The target is the HTH-type transcriptional repressor ComR from Pseudovibrio.

Target sequence: MDSDTINFTETFPQSMQEALKASLKVFWRLGVHRTSIDDVCRQSGVSYHFLNENFESKEHLYRTAVMWYLDQYGRQLLSGFAMHSNPVEAIRIALYECIGLFCENDCPHGSLLSVELMEISDTDGVIVREIAHLKEQVHGRIYQKLENCKKRFTSGFNPNELAEFYTEVMIILIKQACDGVDRTNLYNLADASLERLENQPVIH

Starting nanobody, numbered sequentially along the chain: QVQLVETGGGLVQPGGSLRLSCTASGFDVDTHNMTWYRQAPGKQRELVAVIYGGIDRANYTDSVRGRFTISRDNTKNMVYLQMNSLKPEDTAVYYCNVGASNSWGQGTQVTVSS

Nothing here was measured: every structure and every effect on binding is a computational prediction.

The first mutant combined D30R in CDR1 with G99R and A100G in CDR3, and was predicted to weaken binding sharply. In the starting design, our baseline, D30 had no steady partner, G99 hydrogen-bonded through its backbone to the target's Q76, and A100 bonded to Q72 and rested against Y73. The mutant had no reliable placement on ComR. An arginine may not fit where a glycine lay so close to the target, but any of the three mutations could be responsible.

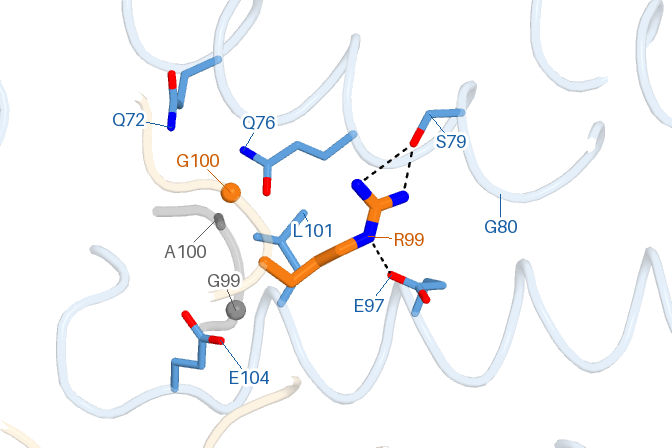
G99R and A100G near the target's Q72 and Q76, with old side chains in gray, new ones in orange and target residues in blue. Here and below, any dashes link polar atoms that lie close in one sampled model; the text counts only contacts that most of the models share.

For G53R with I55F, both in CDR2, the predicted outcome was a large loss of affinity. The backbone of G53 had bonded to the target's R183 and Y187, while I55 leaned on Y187. No convincing complex formed with the larger residues. Crowding is a plausible cause, as is repulsion between the new arginine and the target's R183.

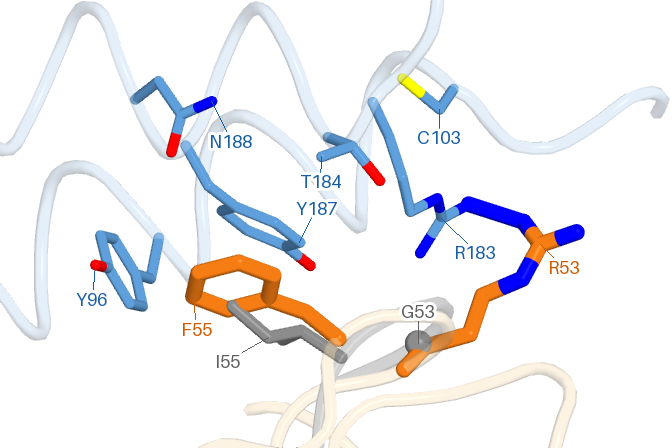
G53R and I55F with the target's Y96, R183 and Y187.

As a result of I55L in CDR2 plus G99A and S101P in CDR3, predicted affinity fell. L55 reached the target's Y96 as well as Y187, A99 traded a hydrogen bond to Q76 for simple packing, and P101 only grazed the surface. Small gains appeared elsewhere, but the nanobody's T31 and N59 lost their bonds to the target's R183 and E89. The added packing apparently did not make up for the lost bonds.

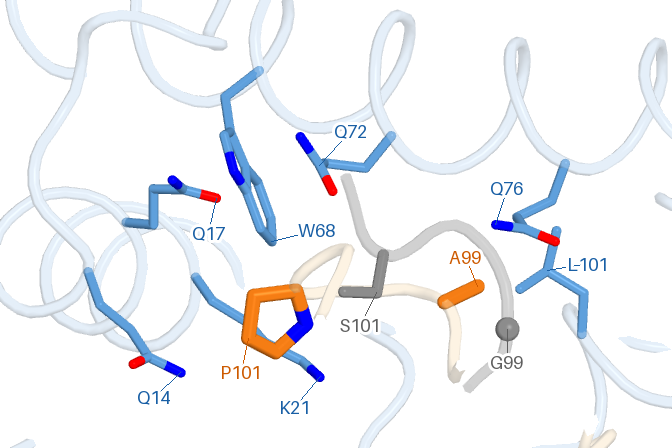
G99A and S101P near the target's Q14, Q72 and Q76, with the old binder laid onto the new pose.

V50L, in CDR2, was predicted to weaken binding severely. V50 had nestled against the target's M83, and with leucine the nanobody no longer docked dependably. Both side chains are hydrophobic, so the trouble was probably shape: leucine is longer and branches farther from the backbone.

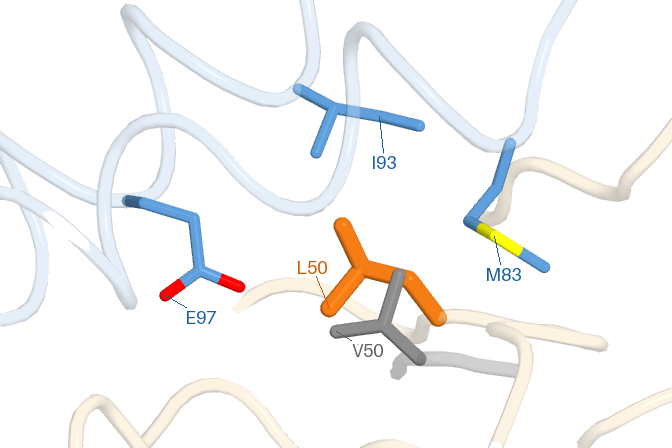
V50L beside the target's M83, I93 and E97.

With A100M in CDR3, the prediction was essentially no change in affinity. Methionine gave up alanine's backbone bond to the target's Q72 and spread across Y69, Q72, Y73 and L101. There was evidently room for a long, flexible side chain, but filling it brought no net benefit.

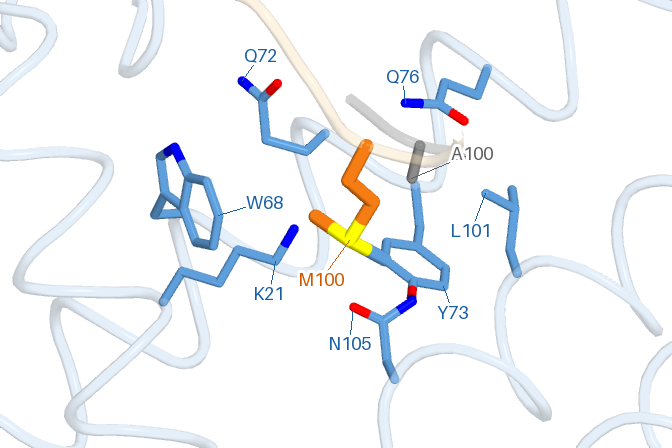
A100M among the target's Q72, Y73 and L101.

After N59R in CDR2 and A100S in CDR3, modelled affinity dropped steeply. N59 had bonded to the target's E89 and touched I93, and A100 had sat against Y73. Arginine might seem a natural partner for E89, but it is much longer than asparagine, and the target's positive R92 is nearby. The mutant found no trustworthy pose, and the two mutations' effects could not be separated.

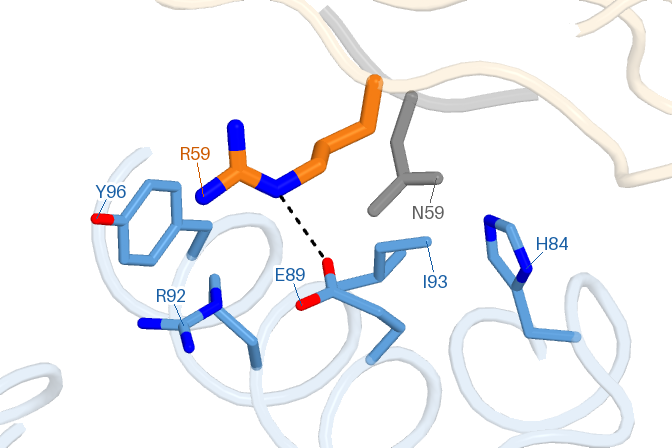
N59R near the target's E89, R92 and I93.

Y52H, G53K and R57Q, all in CDR2, were together predicted to weaken binding greatly. Y52 and R57 had both lain against the target's Y96, with R57 also hydrogen-bonding to it and forming a salt bridge with D191. The mutant shrank both residues and put a long positive side chain at position 53, close to the target's R183. Any of these changes might explain why no credible complex emerged.

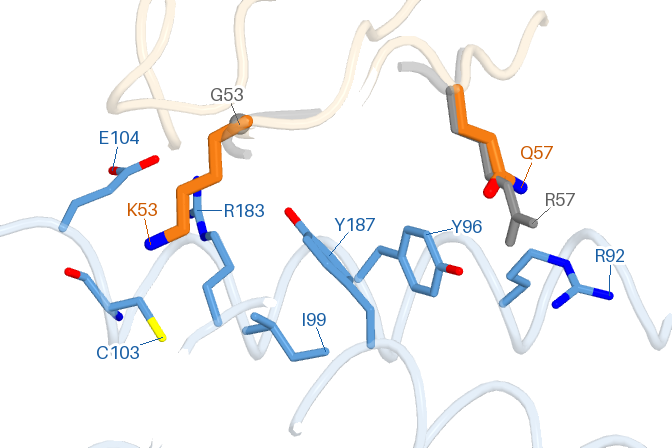
R57Q and G53K near the target's R92, Y96 and R183, with the mutant laid onto the baseline's pose.

For Y52G alone, the computed result was a major loss of affinity. Removing the ring that pressed on the target's Y96 left the nanobody without a well-defined pose. This suggests that position 52 needs bulk, though glycine may also have loosened CDR2.

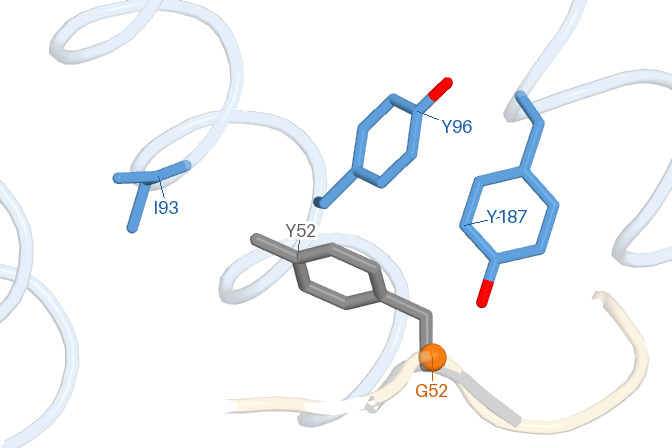
Y52G facing the target's I93, Y96 and Y187, with the mutant laid onto the baseline's pose.

As a result of R57D, predicted affinity collapsed. Arginine had sat near the target's like-charged R92, so reversing the charge could have looked attractive. But aspartate is probably too short to reproduce arginine's packing and hydrogen bond with Y96, and it would repel D191. The mutant could not be placed with any certainty.

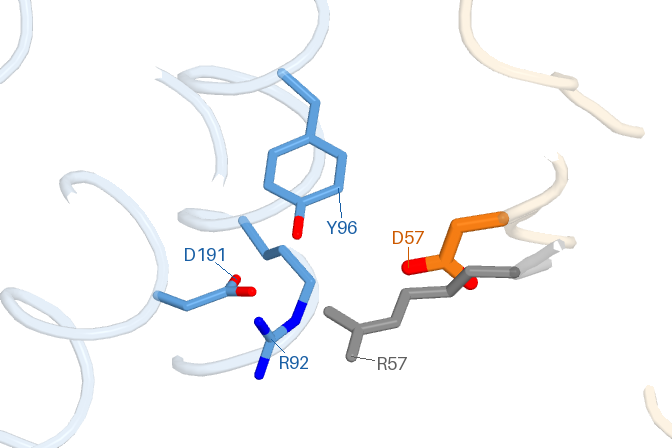
R57D with the target's R92, Y96 and D191.

I55V was predicted to weaken binding. Valine still touched the target's Y187, and the nanobody's A100 picked up contacts with Q76 and L101. However, its N59 lost the bond to the target's E89, and the framework residue T61 lost its bond to the M83 backbone. Trimming one methyl group may have let the whole nanobody settle a little differently.

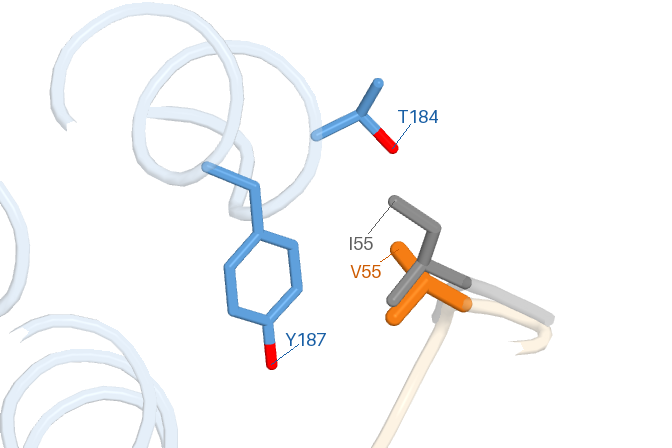
I55V beside the target's T184 and Y187.

For N33S in CDR1 with N102G in CDR3, the predicted outcome was about the same affinity. Serine kept the bond from position 33 to the target's E104, which makes sense for a bond made by the backbone. Position 102 only skimmed the target before and after. The nanobody's G99 let go of Q76 at no evident net cost.

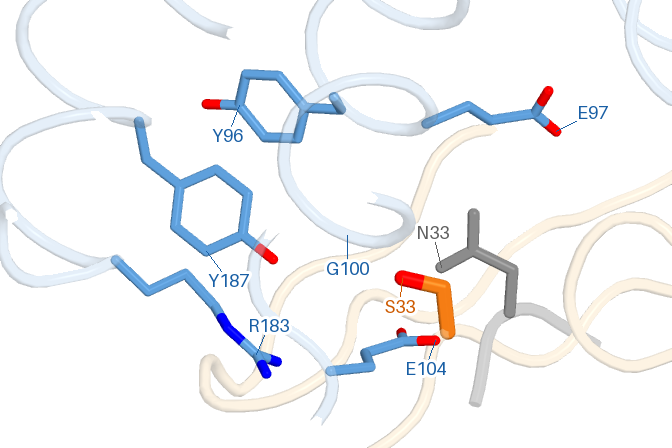
N33S near the target's E97, E104 and R183.

With H32R and N33H in CDR1 and Y52W in CDR2, computed affinity declined. H33 bonded to the target's E97, and W52 covered I93, Y96 and Y187. But R32 hardly reached E104, where histidine had packed, position 33 lost its backbone bond to E104, and the nanobody adopted a different pose. The new contacts therefore belonged to an arrangement that was less favorable overall.

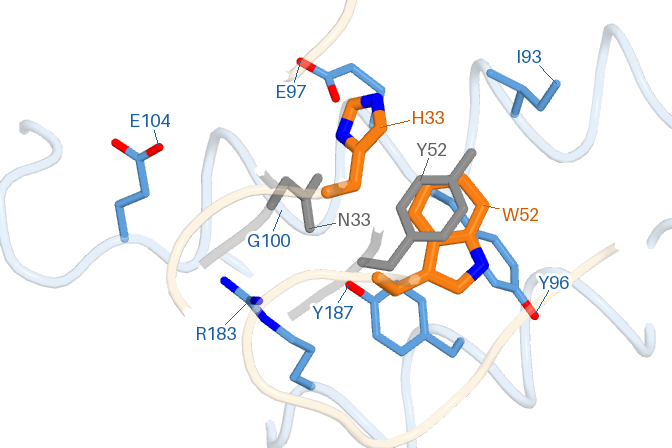
Y52W and N33H among the target's I93, Y96, E97 and E104.

N33F, Y52W and A100G were together predicted to weaken binding drastically. The old residues had contacted the target's E104, Y96 and the Q72–Y73 pair, respectively, and the mutant had no dependable pose. Phenylalanine may be a poor neighbor for the acidic E97 and E104, since its ring offers them no hydrogen bond, but it was not tested alone.

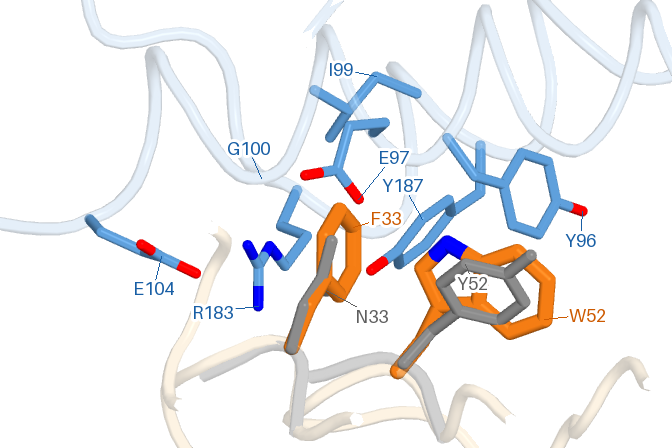
N33F and Y52W near the target's Y96, E97 and E104, with the mutant laid onto the baseline's pose.

For S101H in CDR3, the predicted outcome was a gain of affinity, and this mutant became the baseline. Serine had only brushed the target's Q72, and the histidine side chain found no consistent partner. The neighboring A100, however, now packed against the target's E104. The benefit may have come from a shift in the loop, though the contacts do not fully explain it.

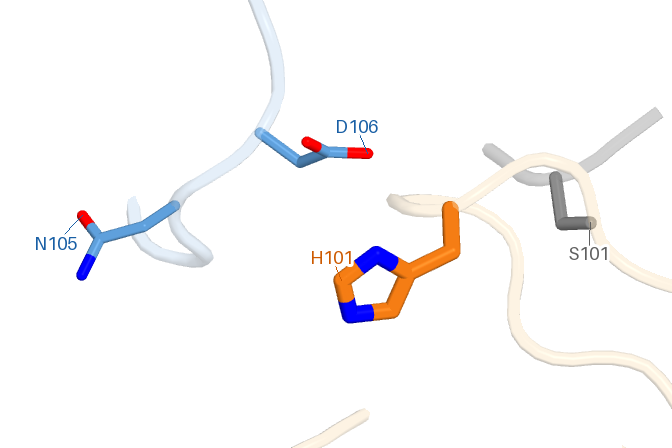
S101H near the target's N105 and D106.

As a result of T31D in CDR1, made on the S101H baseline, predicted affinity went down. The backbone bond to the target's R183 survived, and aspartate added no salt bridge. With the contacts unchanged, the cause of the decline was unclear.

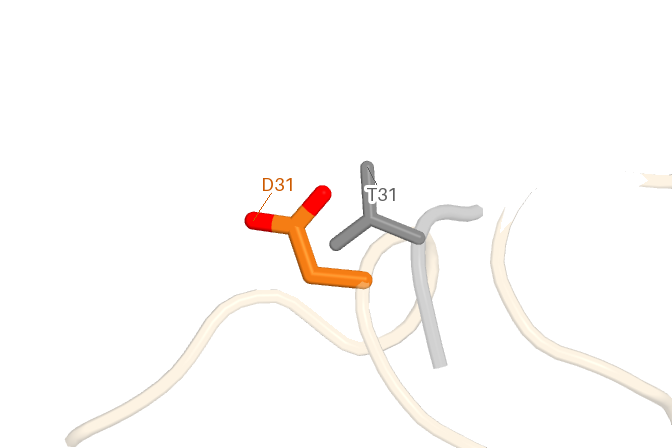
T31D, with no target residue close enough to be drawn.

N33H with Y52W was predicted to improve binding, and both joined S101H in the baseline. N33 had been bonding to the target's Y96 backbone, E104 and R183. Histidine kept the backbone bond to E104, added hydrogen bonds to E97 and E104, and packed along the target's helix from E97 through G100 and L101 to E104. Tryptophan extended tyrosine's contact with Y96 to I93 and E97.

A polar ring suits this acidic patch, and a broader aromatic suits the surface beside it, though neither can be credited alone. The same pair had fared worse alongside H32R and without S101H, so its value seemed to depend on its surroundings.

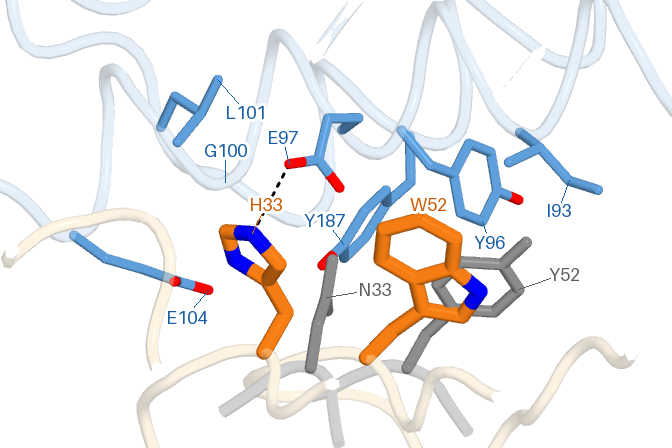
N33H and Y52W against the target's I93, Y96, E97 and E104.

For G53A and N59S in CDR2 with A100G in CDR3, the prediction was higher affinity, and all three were carried forward. A53 bonded through its backbone to the target's R183 and Y187, where glycine in the baseline had reached only Y187. S59 preserved the contact with I93, and the nanobody's I55 added one with Y96.

In CDR3, the new G100 gave up alanine's packing on the target's E104 and N105 and bonded to Q76, while G99 switched from Q76 to N105. The nanobody's T61 and H101 lost bonds to the target's M83 and K21. Small residues may have let both loops seat better, but A100G had also appeared in two poor mutants, so it was no guarantee.

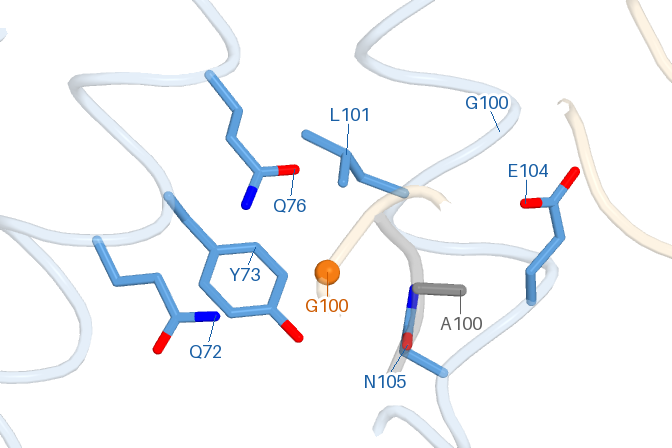
A100G near the target's Q76, E104 and N105.

After R57V in CDR2 and S103R in CDR3, modelled affinity fell dramatically and no reliable pose remained. S103 had scarcely touched the target's Q14. R57 no longer bridged to D191 in this baseline, but it still packed against and bonded to Y96. Losing that grip is a likely explanation, consistent with the other replacements of R57, although S103R may have contributed.

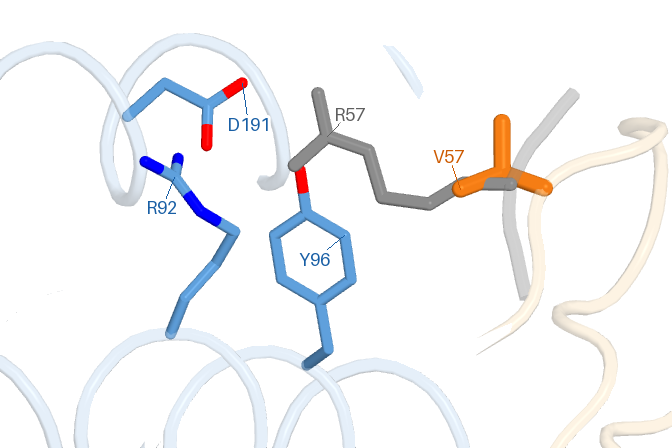
R57V near the target's R92, Y96 and D191, with the mutant laid onto the baseline's pose.

The best design carried N33H, Y52W, G53A, N59S, A100G and S101H. It had a confidently modelled interface and was predicted to bind far better than the starting nanobody.

Final sequence: QVQLVETGGGLVQPGGSLRLSCTASGFDVDTHHMTWYRQAPGKQRELVAVIWAGIDRASYTDSVRGRFTISRDNTKNMVYLQMNSLKPEDTAVYYCNVGGHNSWGQGTQVTVSS

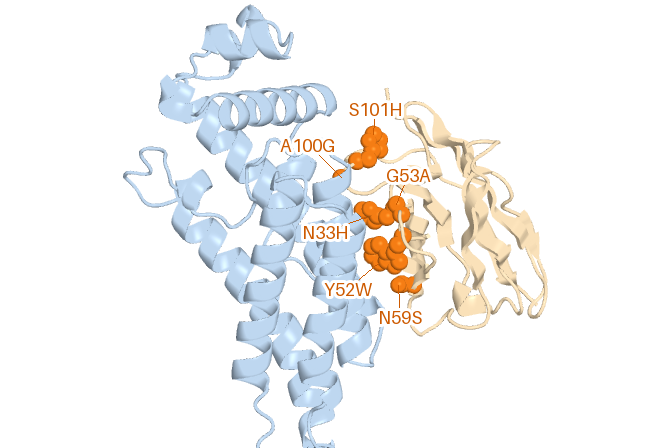
The final complex, with ComR in pale blue, the nanobody in pale orange and the mutated side chains as orange spheres.

The predictions favor a binder that surrounds ComR's Y96 with a large aromatic at position 52, isoleucine at 55 and arginine at 57. Beside these, they favor histidine at 33 to engage the target's E97 and E104, with H32 retained against E104. The nanobody's L47, V50 and T61 cover the target's M83, while its framework residues D62 and R65 hold the loop running through H84 and S85. Of these five, only V50 was varied.

Small residues are favored at binder position 53, whose backbone bonds to the target's R183 and Y187, at 59 against I93, and at 99 and 100, whose backbones meet N105 and Q76, although 100 also tolerated methionine. Histidine is preferred at 101, perhaps for an indirect effect on CDR3.

The clearest things to avoid, each predicted to hurt on its own, are glycine at 52, aspartate at 57 or 31, leucine at 50 and valine at 55. Long positive side chains at 32, 53, 59, 99 and 103 also look unpromising, though they were only tried alongside other mutations.